Q: What surface of the target does the binder cover?

A: An antibody Fv covers a mostly helical face of the Lactobacillus toxin RelE, along with neighbouring loop and strand residues. All structures and effects here are model predictions, and experiments could show otherwise.

Q: The target sequence is: MCKKKLKFEMYERLNGHNEFYEYLNSLTVKEQAKLLSLIKQVELNGISVAVQQHWIGVIDSDIFKLRARFSNKRMRGLYFHVDDGKYVITHGFSKTTKKMPLRENKHAHDIRNEYYERKNYE

The starting heavy chain (HC) and light chain (LC), each numbered sequentially, are: VH: EVQLVESGGDLVKPGGSLKLSCAASGFTDYFPASSWVRQTPDKRLEWVATIHGNGGETYYPDSVKGRFTISRDNAKNTLYLQMSSLKSEDSAMYYCARNGFGIFDSFAYWGQGTLVTVSA VL: DIVMTQSPSSLTVTAGEKVTMSCTSSQSLYDSDFNKIYLTWYQQKPGQPPKVLIYWASNRESGVPDRFTGSGSGTDFTLTISSVQAEDLAVYYCQNVKDNTYTFGGGTKLELK

In silico complex, binder last:
């Protein structure tokens, strides 16, 4: 029947940079299409389906990942949940090993902290 | 509040040239591509050019390849179509169009169009 | 090149009727790399640009009423309006993309008696 609307937003840093858009601009046309289409599929089908389909995964209690692949490019977008139906993508990167880079996990947390510090002053 | 506004349509003679512009405003989402689509007087829709946002890969149908060039200026948020060697069959309303977020196979945003008439 | 054929070219109906129109492609519109069917339906009202109704063959665009349904697979697709309203009077186009090439059907004009 009616599905709850999910929305992924891409965080713009205080310095004006949108790191996820910069990542998208570094990808080929088909790679971009795969990652953006994956995000749209998560929005349309909801979290339960996205977990079952392995489109998303858990990093820790606060940080989650979007998982897309085209050819040999393993693409990731890290994100956190804000409130009812709203999710914020911190940044994107391409995996070069099977292990999640600790640097990227820390960076996502730094951005999440900036997001909430910014909201508290608003 | 998102808008695409075309300009530069005119009456031109066969063999002539014309440059169309499309100013975009109010877009906050990433989009993978920008395109030109034309509607001929008989109401047929025809795609004429696409430029992708990642580095300017461009695509054209055979009917305009070599005669039309799509380009963009990201600083001005403006899309262009340079047309040359114009023929009477190029007469149409020219629409600027963009894909929606995550949907590169359809045109979610359209301008109101600019009219090009190629007549002797 | 893909040929998109729409039928009928026009329909005249009474408000509240169910209508069905078809779009046939010369090749399958399934893209195995993306596991998607690249078939889009547009509505164009007089004096307006086209507007997306249905994408990926069967997904309604945000704000599109439930009375619009897209269906089909392979090469044969339909757009159904379960109960036509006065505001549905328009020309309906199907469109695909393959190999970075976009192709539109010839359109189906919907008119009210």
């Amino acid at each position: 029947m009616c599905k709850k609307k999910l929305k992924f937003e891409m965080y713009e840093r205080l310095n004006g940079h949108n790191e996820f858009y910069e990542y998208l601009n570094s990808l080929t046309v088909k790679e971009q299409a795969k990652l953006l289409s994956l995000i749209k599929q998560v929005e349309l089908n909801g979290i339960s389906v996205a977990v079952q389909q392995h489109w998303i995964g858990v990093i820790d209690s606060d940080i989650f990942k979007l998982r897309a692949r085209f050819s040999n490019k393993r693409m990731r977008g890290l994100y956190f949940h804000v409130d009812d139906g709203k999710y914020v993508i911190t940044h994107g990167f391409s995996k070069t090993t099977k292990k999640m880079p600790l640097r990227e996990n820390k960076h996502a947390h730094d951005i999440r902290n900036e997001y909430y510090e910014r909201k508290n002053y608003e | 509040e998102v808008q695409l506004v075309e300009s530069g349509g005119d009456l031109v003679k066969p063999g002539g040239s014309l440059k169309l512009s499309c100013a975009a405003s109010g877009f906050t989402d990433y989009f993978p591509a920008s395109s030109w689509v034309r509607q001929t007087p008989d109401k047929r829709l025809e795609w004429v050019a696409t430029i992708h946002g990642n580095g300017g890969e461009t695509y054209y149908p055979d009917s305009v390849k070599g005669r039309f060039t799509i380009s963009r200026d990201n600083a001005k948020n403006t899309l262009y179509l340079q047309m040359s060697s114009l023929k009477s069959e190029d007469s149409a309303m020219y629409y600027c169009a963009r894909n929606g977020f995550g949907i590169f196979d359809s045109f979610a945003y359209w301008g109101q169009g600019t009219l090009v008439t190629v007549s002797a | 090149d893909i040929v998109m054929t729409q039928s009928p070219s026009s329909l005249t109906v009474t408000a509240g009727e169910k209508v069905t129109m078809s779009c046939t492609s010369s090749q399958s519109l399934y893209d195995s790399d993306f596991n998607k069917i690249y078939l889009t339906w547009y509505q164009q009202k007089p004096g307006q640009p086209p507007k997306v109704l249905i994408y990926w063959a069967s997904n309604r665009e945000s704000g599109v009423p439930d009375r619009f349904t897209g269906s089909g697979s392979g090469t044969d697709f339909t757009l159904t309006i379960s109960s036509v309203q006065a505001e549905d009077l328009a020309v309906y186009y199907c469109q695909n993309v393959k190999d970075n090439t976009y192709t539109f059907g010839g359109g189906t004009k919907l008119e009210l008696k």

What does HC Ala33Leu do, in CDR-H1, where alanine has no steady target contact?

A: The mutant is superior by the score and becomes the running best. Leucine makes no steady contact either, but HC Gly102 gains a backbone hydrogen bond to target Ser37, and LC Asp33 a salt bridge to target Lys30. The benefit seems indirect.

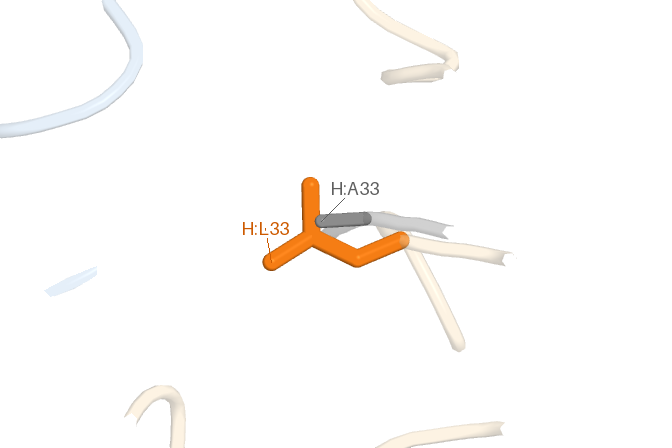
HC Ala33Leu has no target residue close enough to draw; close-ups show old side chains gray, new ones orange and target residues blue. These views use one predicted model apiece and draw its polar contacts as dashes; the text follows the consensus of the predictions, so the two can differ.

Q: What about HC Pro32Lys with HC Phe101Tyr? The proline touches target Leu36, and the CDR-H3 phenylalanine touches target Met10, Leu36 and Ile39.

A: The predicted effect is negative. Tyrosine keeps those hydrophobic partners, but lysine finds none, and two CDR-H1 backbone hydrogen bonds to target Tyr21 disappear. Losing proline may reshape the loop, though either substitution could be responsible.

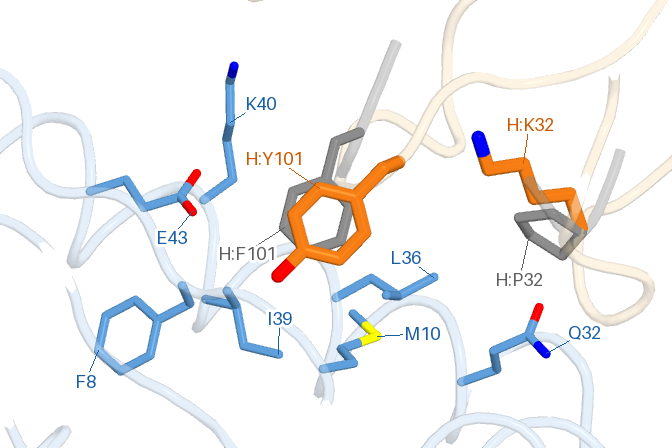
HC Pro32Lys and Phe101Tyr, near target Met10, Gln32, Leu36 and Ile39.

Q: HC Tyr30 lies against target Tyr21, Leu24, Asn25, Gln32 and Leu36, with several hydrogen bonds. How does Tyr30Arg fare?

A: It scores about level, so Tyr30 stays. Arginine only grazes target Met10, but new contacts from HC Leu33 and His52 may compensate.

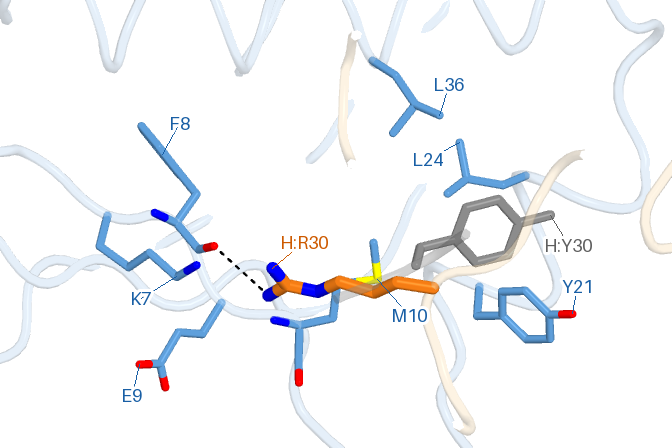
HC Tyr30Arg, near target Met10, Tyr21, Leu24 and Leu36.

Q: And HC Phe101Glu, replacing the ring against target Met10, Leu36 and Ile39?

A: This mutant is inferior by the score. Glutamate forms a salt bridge with target Lys7, which apparently cannot repay the lost hydrophobic packing.

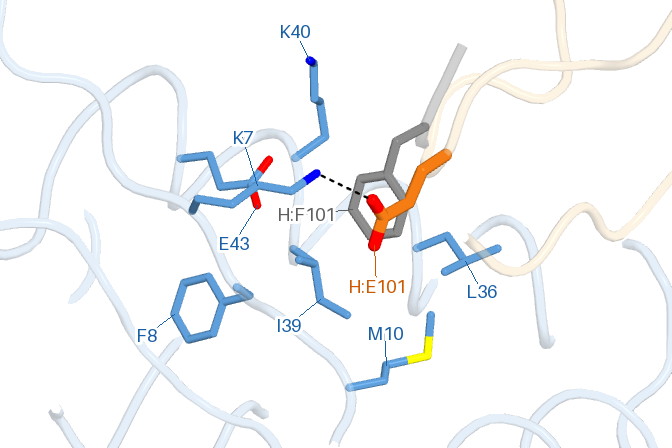
HC Phe101Glu, near target Lys7, Met10, Leu36 and Ile39.

Q: HC Gly102 bonds through its backbone to target Ser37. What does Gly102Tyr do?

A: Its predicted effect is negative. The ring reaches target Met10, Leu36, Ile39 and Lys40, but the Ser37 bond goes, as do HC Tyr30's hydrogen bonds to target Asn25 and Gln32. Accommodating the ring may cost more than it returns here.

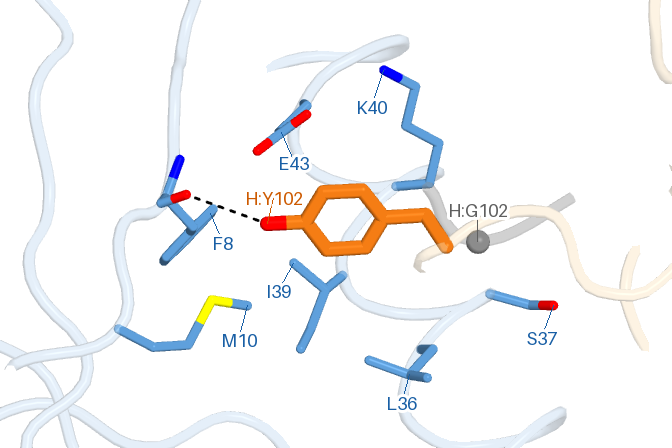
HC Gly102Tyr, near target Met10, Leu36, Ser37, Ile39 and Lys40.

Q: What about HC Gly102Asp, at that same glycine bonded to target Ser37?

A: By the score it is far inferior. Aspartate touches target Lys40 without forming a salt bridge, while HC Phe101 loses target Ile39 and HC Ile103 loses Lys40. A charge beside the hydrophobic patch probably disrupts the loop's packing.

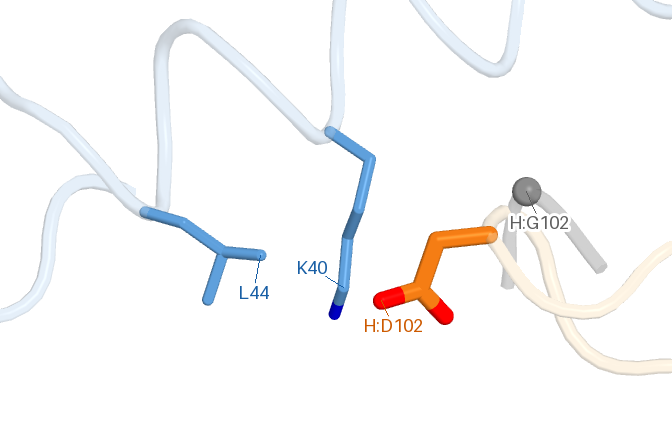
HC Gly102Asp, with the old binder laid onto the new pose, near target Lys40 and Leu44.

Q: Suppose HC Gly102Tyr comes with LC Asn59Tyr? The glycine has its bond to target Ser37; the CDR-L2 asparagine has no steady contact.

A: The predicted effect is positive, and both enter the running best. The pose shifts, with HC Tyr102 against target Met10, Leu36, Ile39 and Lys40, and LC Tyr59 against target Leu44. Since Gly102Tyr alone is inferior, the LC substitution appears to make the difference, though it may need its partner.

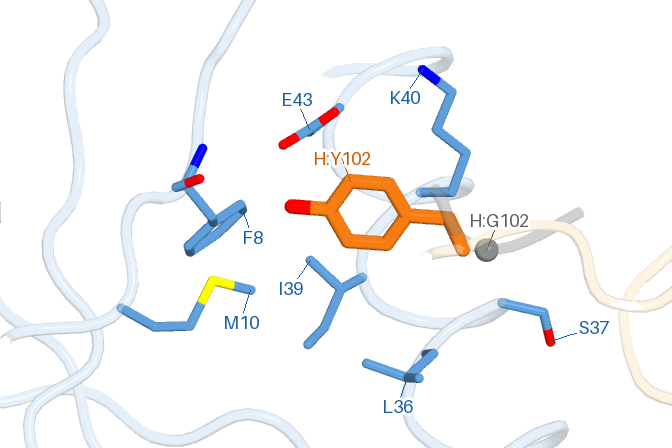
HC Gly102Tyr in the double mutant, near target Met10, Leu36, Ile39 and Lys40.

Q: HC Phe104 now rests on target Val29, Gln32, Ala33 and Leu36. What happens with Phe104Gln?

A: The mutant is far superior by the score and takes over as the running best. Glutamine touches only target Ala33, while HC Pro32 and Asn54 gain backbone hydrogen bonds to target Gln32 and Asn25, respectively. Perhaps removing the bulky ring lets neighbouring loops settle.

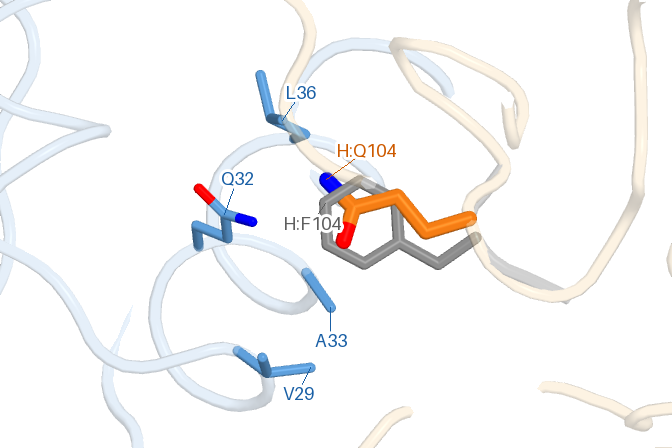
HC Phe104Gln, near target Val29, Gln32, Ala33 and Leu36.

Q: And HC Phe31Ile with HC Ser106Thr, where neither original residue steadily touches the target?

A: The predicted effect is neutral, and neither is kept. Both replacements also lack steady contacts, and nearby hydrogen bonds merely rearrange.

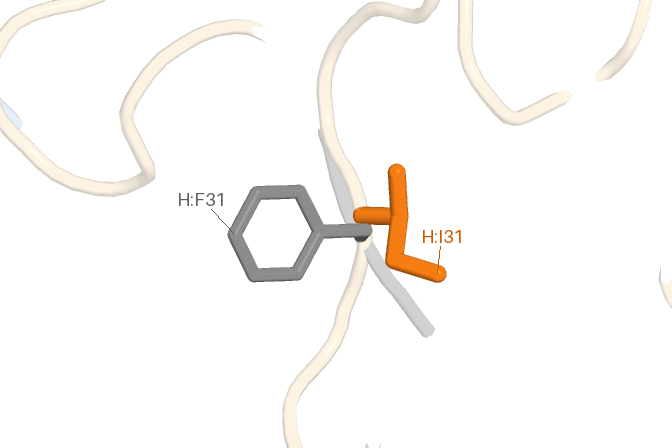
HC Phe31Ile in the double mutant, with no target residue close enough to draw.

Q: HC Tyr102 covers target Met10, Leu36, Ile39 and Lys40. How does Tyr102Asn compare?

A: It is inferior by the score. Asparagine keeps target Lys40 and hydrogen-bonds to the Leu36 backbone, but loses the hydrophobic packing. Like aspartate, it may be a poor polar neighbour for this patch.

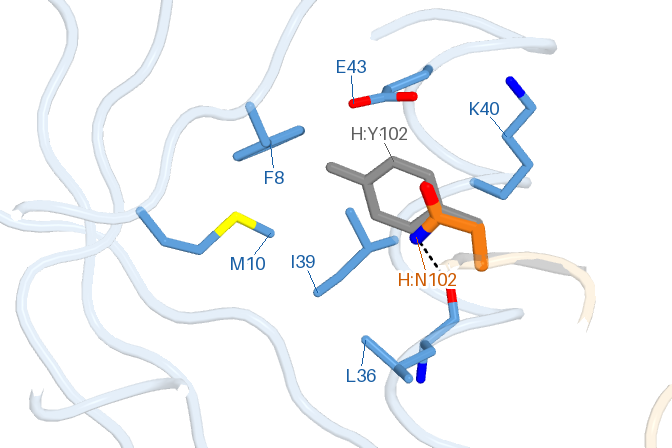
HC Tyr102Asn, near target Met10, Leu36, Ile39 and Lys40.

Q: What about HC Gly53Asn with HC Glu57Asp, in CDR-H2? The glycine brushes target Asn25; the glutamate contacts target Thr28 and Val29, hydrogen-bonding to the latter's backbone.

A: Together their predicted effect is negative. Asparagine hydrogen-bonds to target Asn25, but aspartate hardly reaches Val29, and HC His52 loses target Thr28 and Gln32. The shorter acid may be the problem, though neither substitution is isolated.

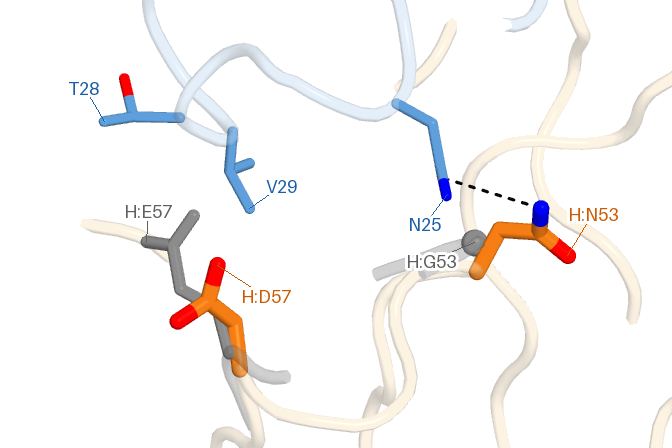
HC Gly53Asn and Glu57Asp, near target Asn25, Thr28 and Val29.

Q: What if HC Tyr102Gly, removing the ring from target Met10, Leu36, Ile39 and Lys40, accompanies LC Tyr38Phe, at a position without steady contact?

A: The score is much the same, and the running best stands. Glycine only skims the target and LC Phe38 makes no steady contact, but HC Tyr30 picks up target Met10, Glu12 and Asn18. That may compensate, suggesting the ring at HC 102 is dispensable.

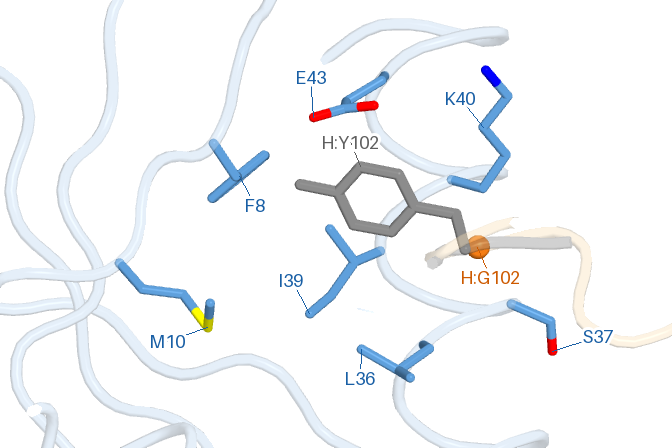
HC Tyr102Gly in the double mutant, near target Met10, Leu36, Ile39 and Lys40.

Q: LC Lys98, in CDR-L3, has no steady contact. What does Lys98His do?

A: The predicted effect is neutral, so lysine remains. Histidine also lacks a steady partner, and a few contacts gained elsewhere bring no evident benefit.

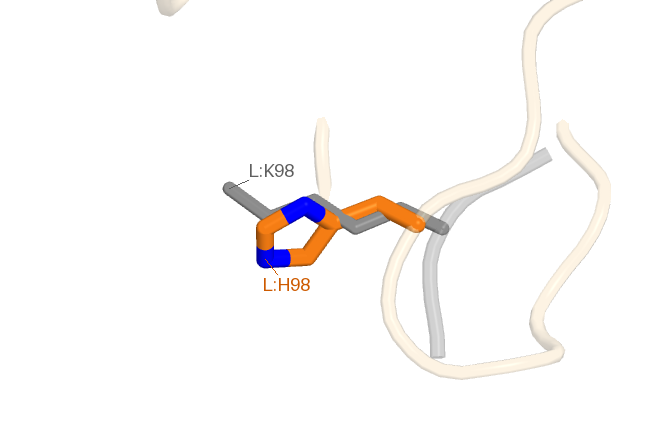
LC Lys98His, with no target residue close enough to draw.

Q: And LC Asn35Leu, where the CDR-L1 asparagine just brushes target Gln41?

A: It is about even by the score and is not retained. Leucine lightly touches target Gln41, Gln53 and Trp55, while LC Phe34 trades target Ala33 and Phe70 for Leu38 and Gln41, apparently an even exchange.

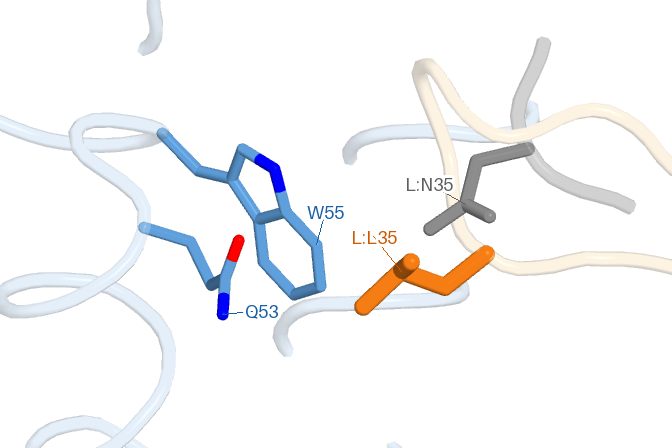
LC Asn35Leu, near target Gln53 and Trp55.

Q: LC Tyr59 leans on target Leu44. How does Tyr59Leu fare?

A: The score hardly moves, and tyrosine stays. Leucine makes only glancing contact with target Leu44, which LC Trp56 also loses. A new salt bridge from LC Asp99 to target Lys30 may offset this.

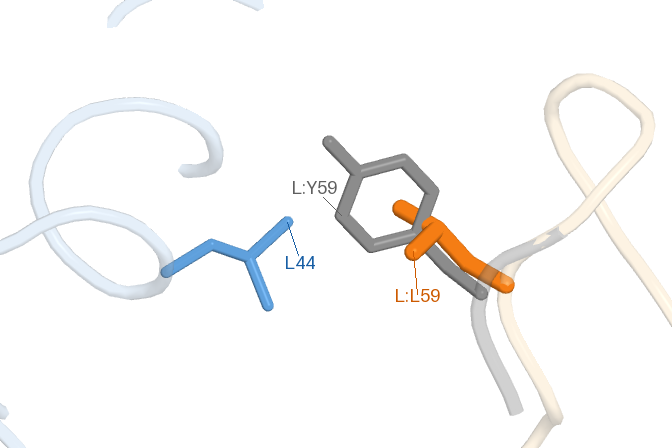
LC Tyr59Leu, near target Leu44.

Q: Which design is best overall?

A: The one carrying HC Ala33Leu, Gly102Tyr and Phe104Gln with LC Asn59Tyr. It is far superior to the start by the score, with a confidently predicted interface.

Its sequences are: VH: EVQLVESGGDLVKPGGSLKLSCAASGFTDYFPLSSWVRQTPDKRLEWVATIHGNGGETYYPDSVKGRFTISRDNAKNTLYLQMSSLKSEDSAMYYCARNGFYIQDSFAYWGQGTLVTVSA VL: DIVMTQSPSSLTVTAGEKVTMSCTSSQSLYDSDFNKIYLTWYQQKPGQPPKVLIYWASYRESGVPDRFTGSGSGTDFTLTISSVQAEDLAVYYCQNVKDNTYTFGGGTKLELK

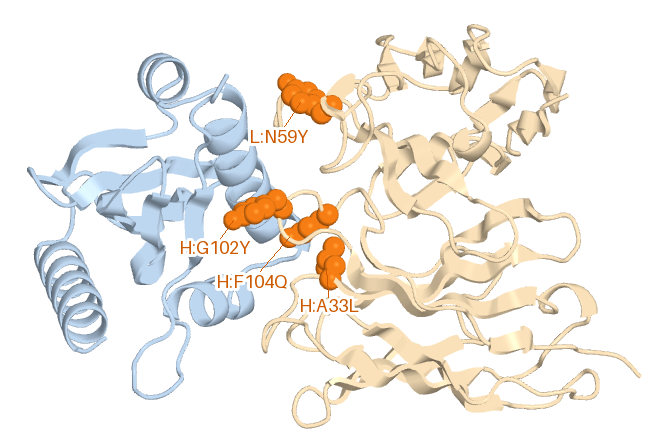
The final complex, with target pale blue, binder pale orange and substituted side chains as orange spheres.

Q: What does this target want from a binder?

A: The predictions favor hydrophobic cover for target Met10, Tyr21, Leu24 and Leu36, supplied by HC Phe101 and extended to Ile39 and Lys40 by HC Tyr102, although glycine can serve at 102. Around target Asn25 to Val29, they favor HC His52, Asn54 and Glu57 hydrogen-bonding to the backbone, with HC Leu33 against Val29. HC Pro32 bonds to target Gln32, and glutamine is strongly preferred to phenylalanine at HC 104.

LC Phe34 covers target Ala33, Lys34 and Phe70, while LC Trp56 and Tyr59 reach target Leu44. Both LC Tyr59 and HC Tyr30 look replaceable, by leucine and arginine respectively.

The predictions disfavor acids at HC 101 or 102, asparagine at 102, and the paired substitutions at HC 32 and 101 or HC 53 and 57. A new salt bridge or hydrogen bond is not expected to help if it costs the packing around it.